Side-chain replacements in a minibinder against a Gemmatimonadota acyl-CoA thioesterase

Target, the acyl-CoA thioesterase: MAHEIPYHVYPTDCDVFGHVNHATMITILEHARWALLETVISLRDVTRRDLWADGVWSVVRHVDIGYHWQSLPGDDLAIRSGLVEIGRTSYRIRQAVSHRDTGRLHAEATITFVCLDTDGRPVPVPERWRSVFPTWD

Starting binder, 77 residues: GEVEFEEDDGSITIRDAKGNKALFFLDSKDTIIVFQPNGKTIRRPASELGPLTLTSSDGNSMTVDLREIYEALLALR

In silico complex, binder last:
């Protein structure tokens, strides 16, 4: 089940054209993924040490983001995030930004991560991660 | 001259509602490489970033701010 957070759009999130710009939306999505991780740590009986004990780090390899509707100052958004694909050394998080009141899709993204060891080499996605992360469906 | 390309660096694909698609990434010299919807490539150094209109072969356009995209690319590590 996908993780969800609210996000209120402030004027400072918007560019001179009066809507959320591309970089700001990407940052908002990153915020939502940190909130997802905090949920895993606090509610899924997984500590920050458990994640770090394997010597595995995740880095963003690619952001694929589609913009469908402008987000405006004063909008109340719902941001959903969830695991959609797990490969051997990579995984993908799906995200969607919708207007909370209307259900209109504003943006959607797929973020590709690669798991690396401390030497920067690709390593398998830890088995523990496969069972604890919220799934997109 | 050729610009060095770091394939391991993060990249961003932006799609708009009109079906335009552009790919953005950094090379080793802090230059944004843009693969435009029309198939042509744009290169911009970090010192010259600003708004840019990208055009598809179909005459559609998308406008991006390369300074904002540059900052987003840096955040990917």

The site comprised a target strand running from Val60 to Tyr67, with His68 and Glu108 nearby, and a helical patch of His22, Ala23 and Ile26, preceded by Asn21. The binder's first strand paired with the target strand through backbone hydrogen bonds, while its helix lay against the patch. All structures and effects described here were computed, with each predicted complex judged at its interface, and none was measured. Each mutant was compared with the reference, the best design up to that point, initially the starting binder.

1. D8W and E68Y replaced binder Asp8, which made a backbone hydrogen bond to target Arg61, and Glu68, which hydrogen-bonded to target Asn21 but sat near the like charge of Asp15. The mutant ranked worse. Trp8 rested against Arg61, and Tyr68 against Asn21 and Ala23, without either hydrogen bond. Added bulk and relief of charge repulsion apparently did not repay the lost polar contacts.

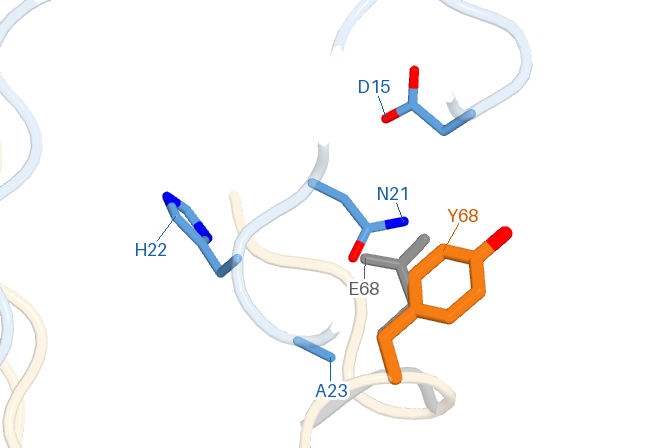
E68Y near target Asp15, Asn21, His22 and Ala23, with the old side chain gray, the new one orange and target residues blue. Only one of the repeated predictions is pictured each time, with dashes for its possible hydrogen bonds; only those that persist from model to model count as bonds in the text.

2. S11L came with A72G. Binder Ser11 had paired with the backbone of target Arg61 and Val63 and hydrogen-bonded to His62; Ala72 had touched target Ala23. The calculation strongly disfavored the mutant and could not place it reliably. Leucine lacks serine's hydroxyl and glycine tends to destabilize helices, so either could have been responsible.

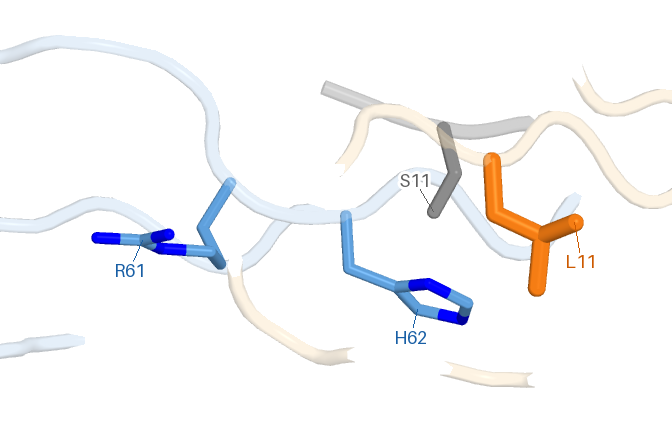
S11L beside target Arg61 and His62.

3. I12V and R15Q altered the binder's pairing strand, where Ile12 contacted target Ile26 and Arg15 formed salt bridges with target Asp64 and Glu108. The predicted effect was strongly negative, and no dependable complex emerged. Neutral glutamine cannot form salt bridges, a plausible cause, although the shorter valine may also have mattered.

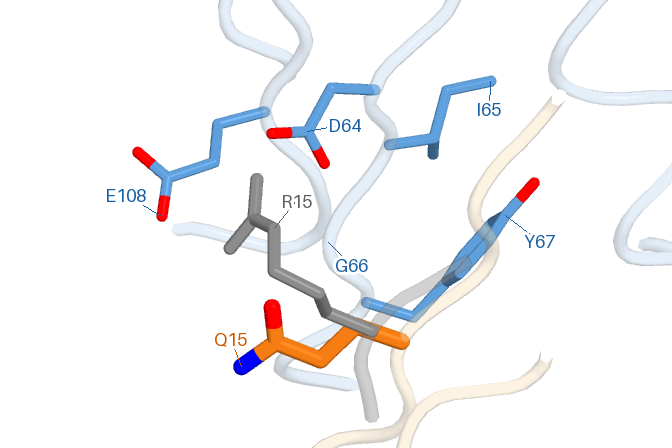
R15Q with target Asp64, Gly66 and Glu108.

4. E68I removed the binder's hydrogen-bond partner for target Asn21, while R77V changed a terminal residue with no steady contact. The modelled interface deteriorated sharply. Ile68 lay against Asn21 and Ala23, and Val77 only grazed target Val59 and Val60. As with tyrosine, hydrophobic contact at position 68 seemed a poor substitute for hydrogen bonding.

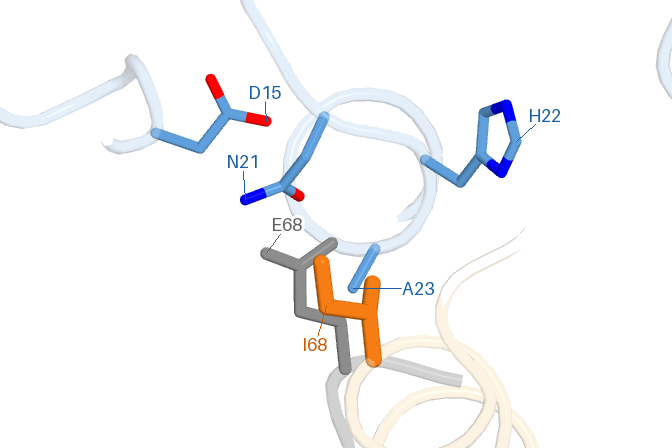
E68I near target Asp15, Asn21 and Ala23.

5. E7P replaced a binder loop residue that brushed target Arg61, and I12V shortened the side chain meeting target Ile26. This pair ranked far worse. Pro7 made no steady contact, Val12 still reached Ile26 and added target Val63, and binder Val64 lost touch with target His22. These modest shifts did not explain so large a drop.

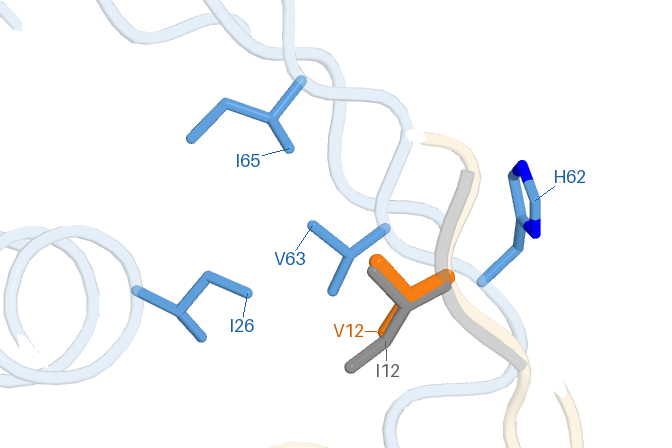
I12V among target Ile26, Val63 and Ile65.

6. R15M and A17K changed the binder's salt-bridging arginine and Ala17, which paired with the backbone of target Tyr67 and touched His68. They were predicted to impair binding severely, leaving the binder's position uncertain. Methionine keeps much of arginine's length without its charge, and a lysine two positions along apparently could not stand in for it.

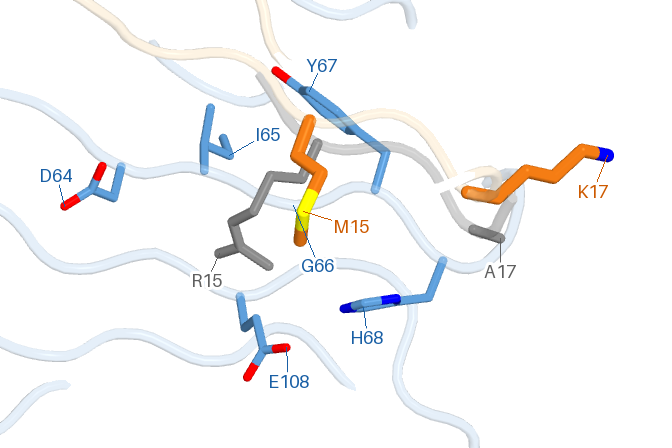
R15M and A17K with target Asp64, Tyr67, His68 and Glu108.

7. T13L was combined with I14A. Binder Thr13 had hydrogen-bonded to target His62 and contacted Asp64, while Ile14 had lain against target His22 and Tyr67. The mutant was heavily disfavored, with no trustworthy placement. Losing a hydroxyl and most of a hydrophobic side chain together probably undermined the middle of the pairing strand.

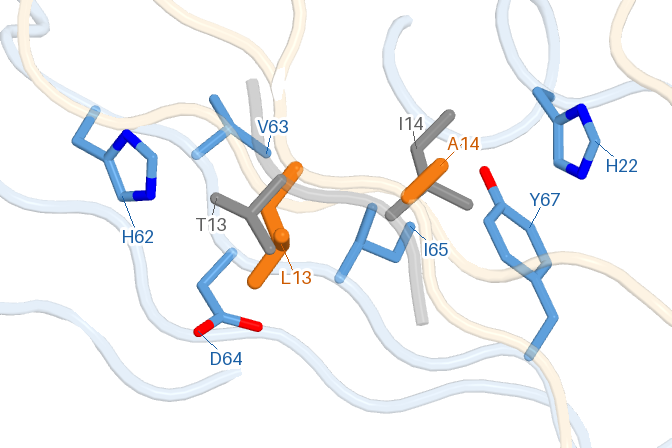
T13L and I14A, laid onto the earlier design's pose, with target His22, His62, Asp64 and Tyr67.

8. D8K reversed the charge of the binder residue bonded to target Arg61, and I14A again trimmed the side chain against target His22 and Tyr67. The ranking fell steeply, and the complex could not be modelled with confidence. The recurrence cast suspicion on Ala14, though lysine near Arg61 could also have been repulsive.

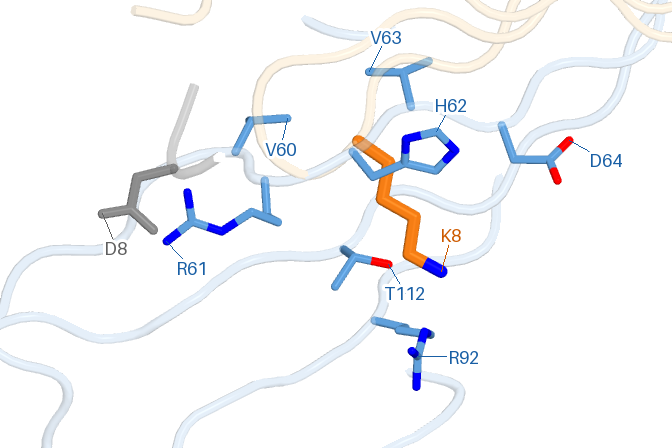
D8K, laid onto the earlier design's pose, near target Arg61, His62 and Arg92.

9. T13V exchanged the binder hydroxyl facing target His62 for a methyl, and T63Q changed a residue that skimmed target His22. The modelled interface deteriorated. Val13 kept the backbone pairing and touched His62 and Asp64, but the hydrogen bond to His62 disappeared; Gln63 remained marginal. Since valine closely matches threonine in shape, the hydroxyl was the likelier loss, although the binder helix also shed contacts.

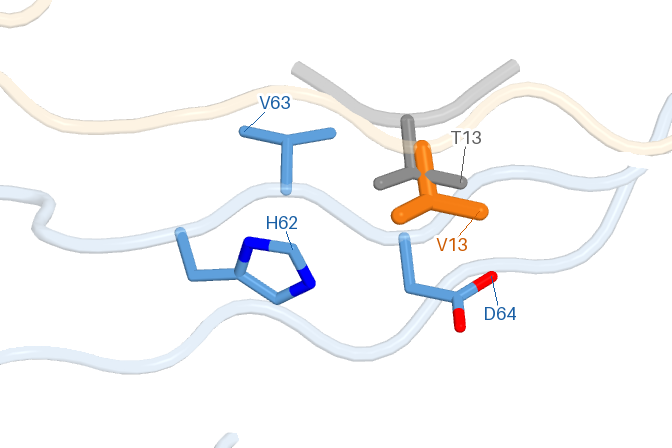
T13V beside target His62, Val63 and Asp64.

10. G10V added a side chain where the binder loop had only grazed target Val60 and Arg61, while T31N changed a position without steady target contact. The mutant ranked better and became the reference, carrying both replacements forward. Val10 settled against Val60, and Asn31 stayed out of contact. The new hydrophobic contact was a plausible source of the gain, though it was not tested alone.

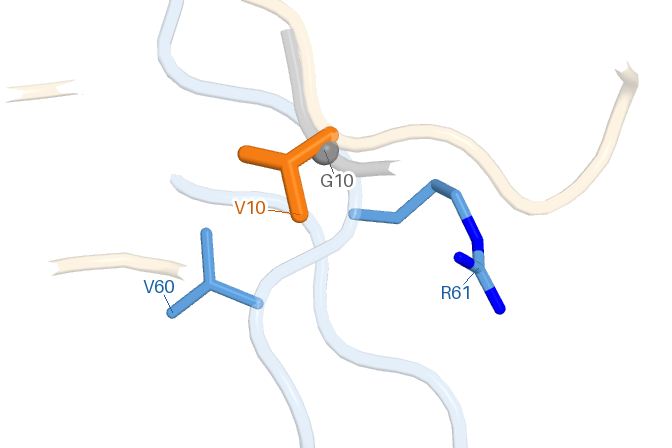
G10V next to target Val60 and Arg61.

11. I14W enlarged the binder side chain against target His22 and Tyr67, and A17Q changed a residue paired with the Tyr67 backbone. The predicted effect was large and negative. Trp14 kept the same partners and Gln17 touched target His68, but binder Ile12 lost target Ile26. The bulky indole may have pushed the neighboring surfaces apart.

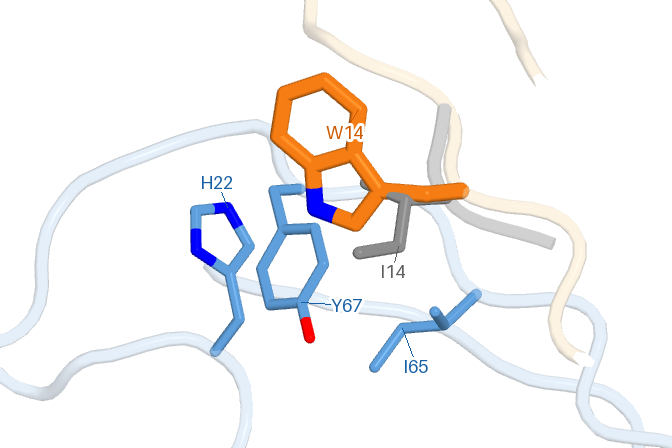
I14W with target His22, Ile65 and Tyr67.

12. I14V and R15G shortened the binder residues meeting target His22 and Tyr67, and target Asp64 and Glu108, respectively. The calculation disfavored this mutant by a wide margin. Val14 reached only Tyr67, and Gly15 kept its backbone hydrogen bonds without the salt bridges. Strand pairing alone seemed insufficient at this end of the site.

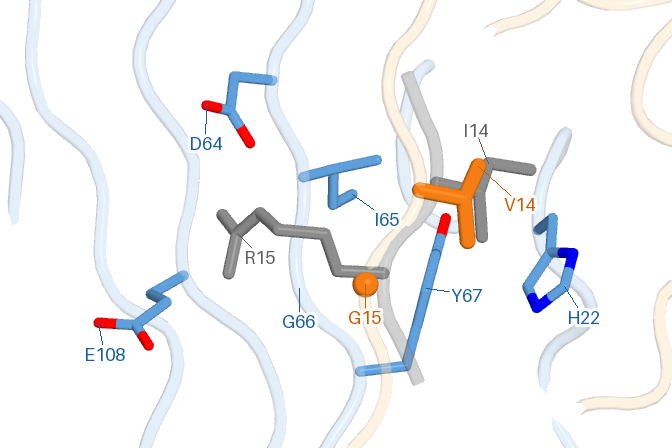
I14V and R15G with target His22, Asp64, Tyr67 and Glu108.

13. I12L moved the branch point of the binder side chain touching target Ile26, and R15T replaced the partner of target Asp64 and Glu108. The mutant ranked worse. Leu12 met target Val63 instead of Ile26, and Thr15 retained only backbone pairing. The binder helix gained contact with target His22 through Ile69 but lost Val60 at Leu76. The missing salt bridges probably contributed, with strand-favoring threonine perhaps limiting the cost.

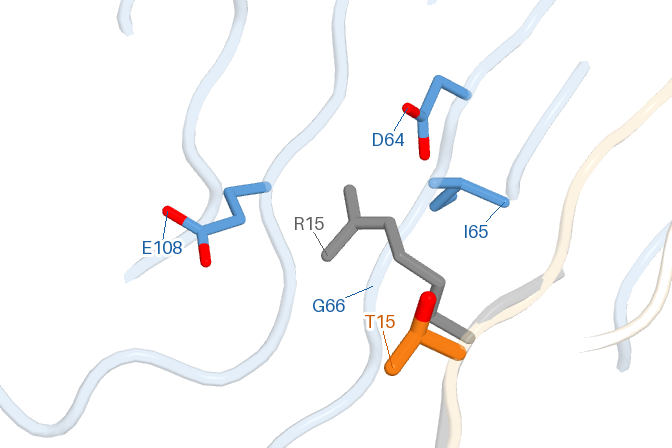
R15T with target Asp64, Gly66 and Glu108.

14. F5P changed a binder loop residue with no steady target contact, and A72V enlarged the helix residue touching target Ala23. The modelled interface improved, and this mutant became the reference with both replacements retained. Val72 reached target Ile26 as well as Ala23, probably filling the hydrophobic patch more fully. Pro5 made no steady contact, but could have helped by stiffening its loop.

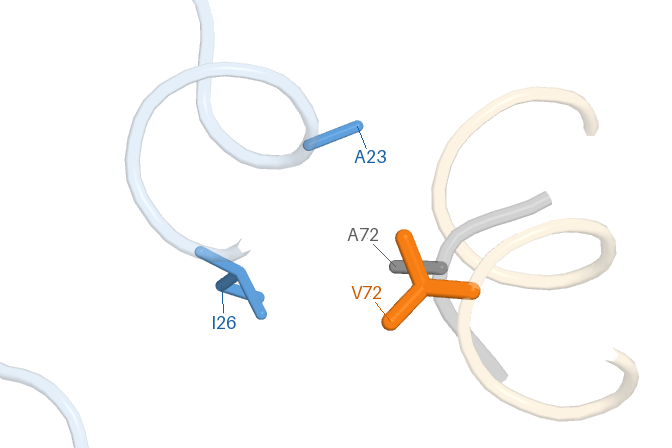
A72V against target Ala23 and Ile26.

15. E7P, at the binder position brushing target Arg61, was now paired with A75S, at a position without steady contact. The ranking was essentially unchanged, and the reference stayed. Pro7 made a backbone hydrogen bond to Arg61, while Ser75 remained out of contact. Tolerance of proline here hinted that I12V had been the costly replacement in mutant 5, although the backgrounds differed.

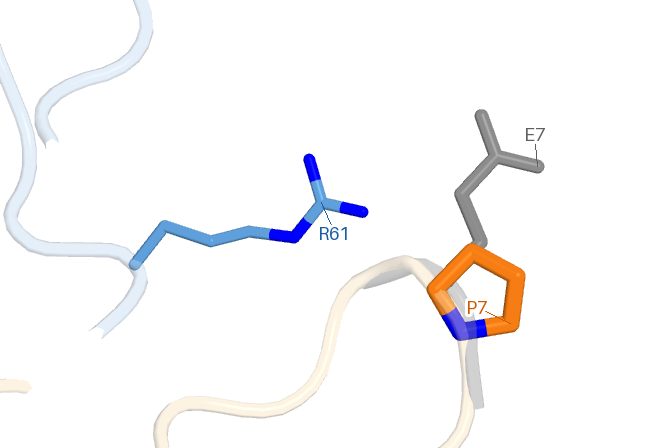
E7P beside target Arg61.

16. D58K reversed a binder charge that had no steady target partner, and T63V replaced the residue skimming target His22. The predicted effect was neutral, so neither was kept. Lys58 found no partner and Val63 stayed at the fringe, consistent with both lying outside the working interface.

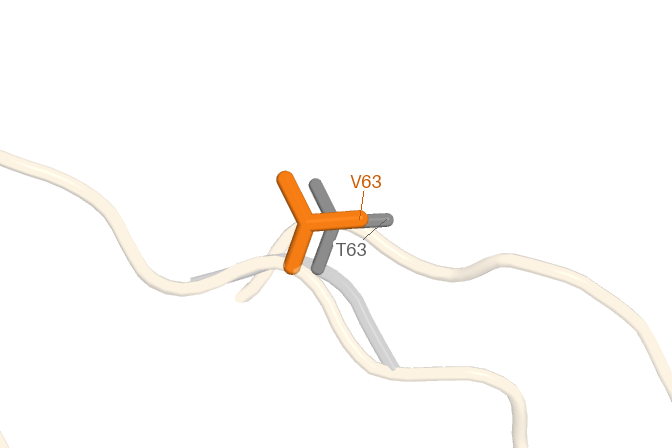
T63V, with no target residue close enough to be drawn.

17. I14N made the binder's contact with target His22 and Tyr67 polar, and E68T shortened the residue that hydrogen-bonded to target Asn21 and by now also touched Ala23. The pair was predicted to impair binding substantially. Asn14 hydrogen-bonded to His22 but gave up the packing against the rings, while Thr68 scarcely reached Asn21 or Ala23. The new hydrogen bond apparently could not offset these losses.

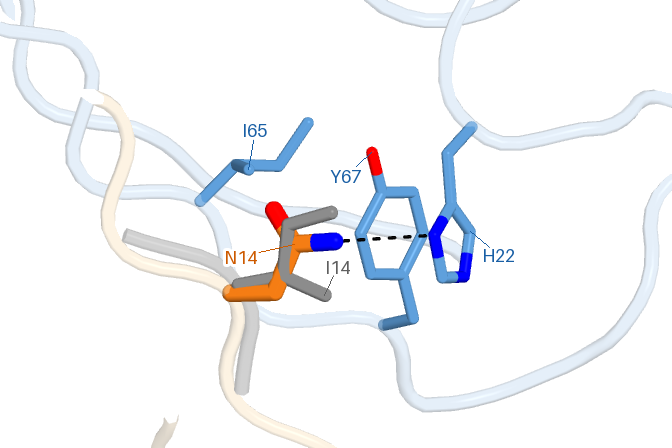
I14N with target His22, Ile65 and Tyr67.

18. L52A trimmed a binder strand residue with no steady target contact, and T63V again altered the position near target His22. The mutant ranked about level with the reference and was not adopted. Neither new side chain engaged the target appreciably, and the backbone hydrogen bond to target Arg61 passed from binder Asp8 to Glu7, suggesting some freedom in that loop.

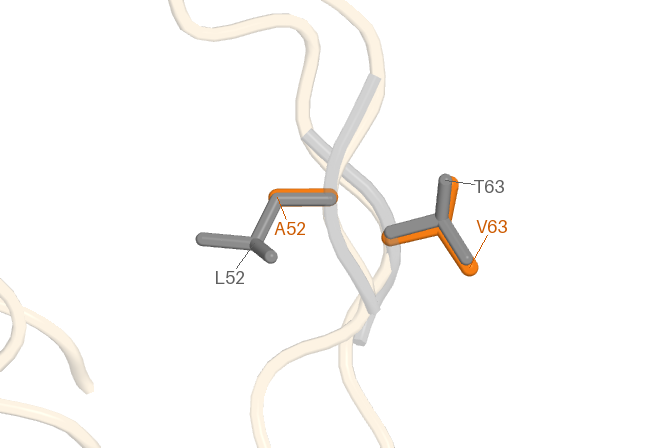
L52A and T63V, with no target residue close enough to be drawn.

The best design overall was mutant 14, carrying F5P, G10V, T31N and A72V: GEVEPEEDDVSITIRDAKGNKALFFLDSKDNIIVFQPNGKTIRRPASELGPLTLTSSDGNSMTVDLREIYEVLLALR

It ranked far better than the start, and its interface was predicted with confidence. The Val72 contact with target Ile26 persisted, whereas the Val10 contact with target Val60 was not among the steady ones, leaving the reason for that earlier gain uncertain.

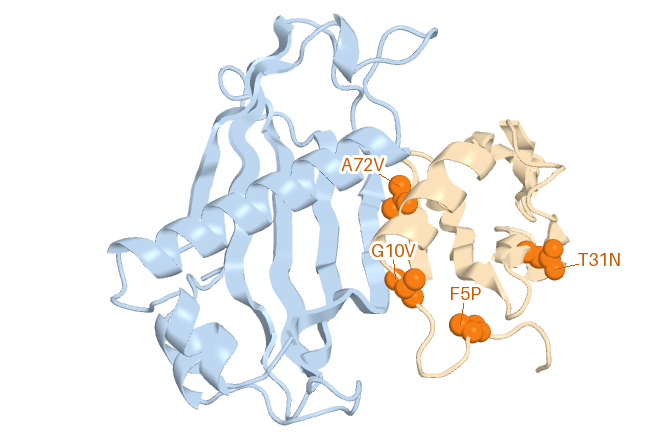
The final complex, with the target pale blue, the binder pale orange and side chains that differ from the start as orange spheres.

The predictions favored a binder strand paired with the target backbone from Arg61 to Tyr67. Along it, they preferred small hydroxyl side chains at binder positions 11 and 13 for target His62, isoleucine at 12 for Ile26 and Val63, isoleucine at 14 for His22 and Tyr67, and arginine at 15 for Asp64 and Glu108. On the binder helix, they favored glutamate at 68 to hydrogen-bond with target Asn21 and valine at 72 to cover Ala23 and Ile26, with Leu76 resting against Val60. Valine at binder position 10 also belonged to a favored pair.

Because replacements always came in pairs, these individual preferences remained inferences. The calculations argued against removing the charge at binder position 15, making position 14 smaller, bulkier or polar, reshaping Ile12, and trading the hydrogen-bonding groups at 11, 13 or 68 for hydrophobic ones.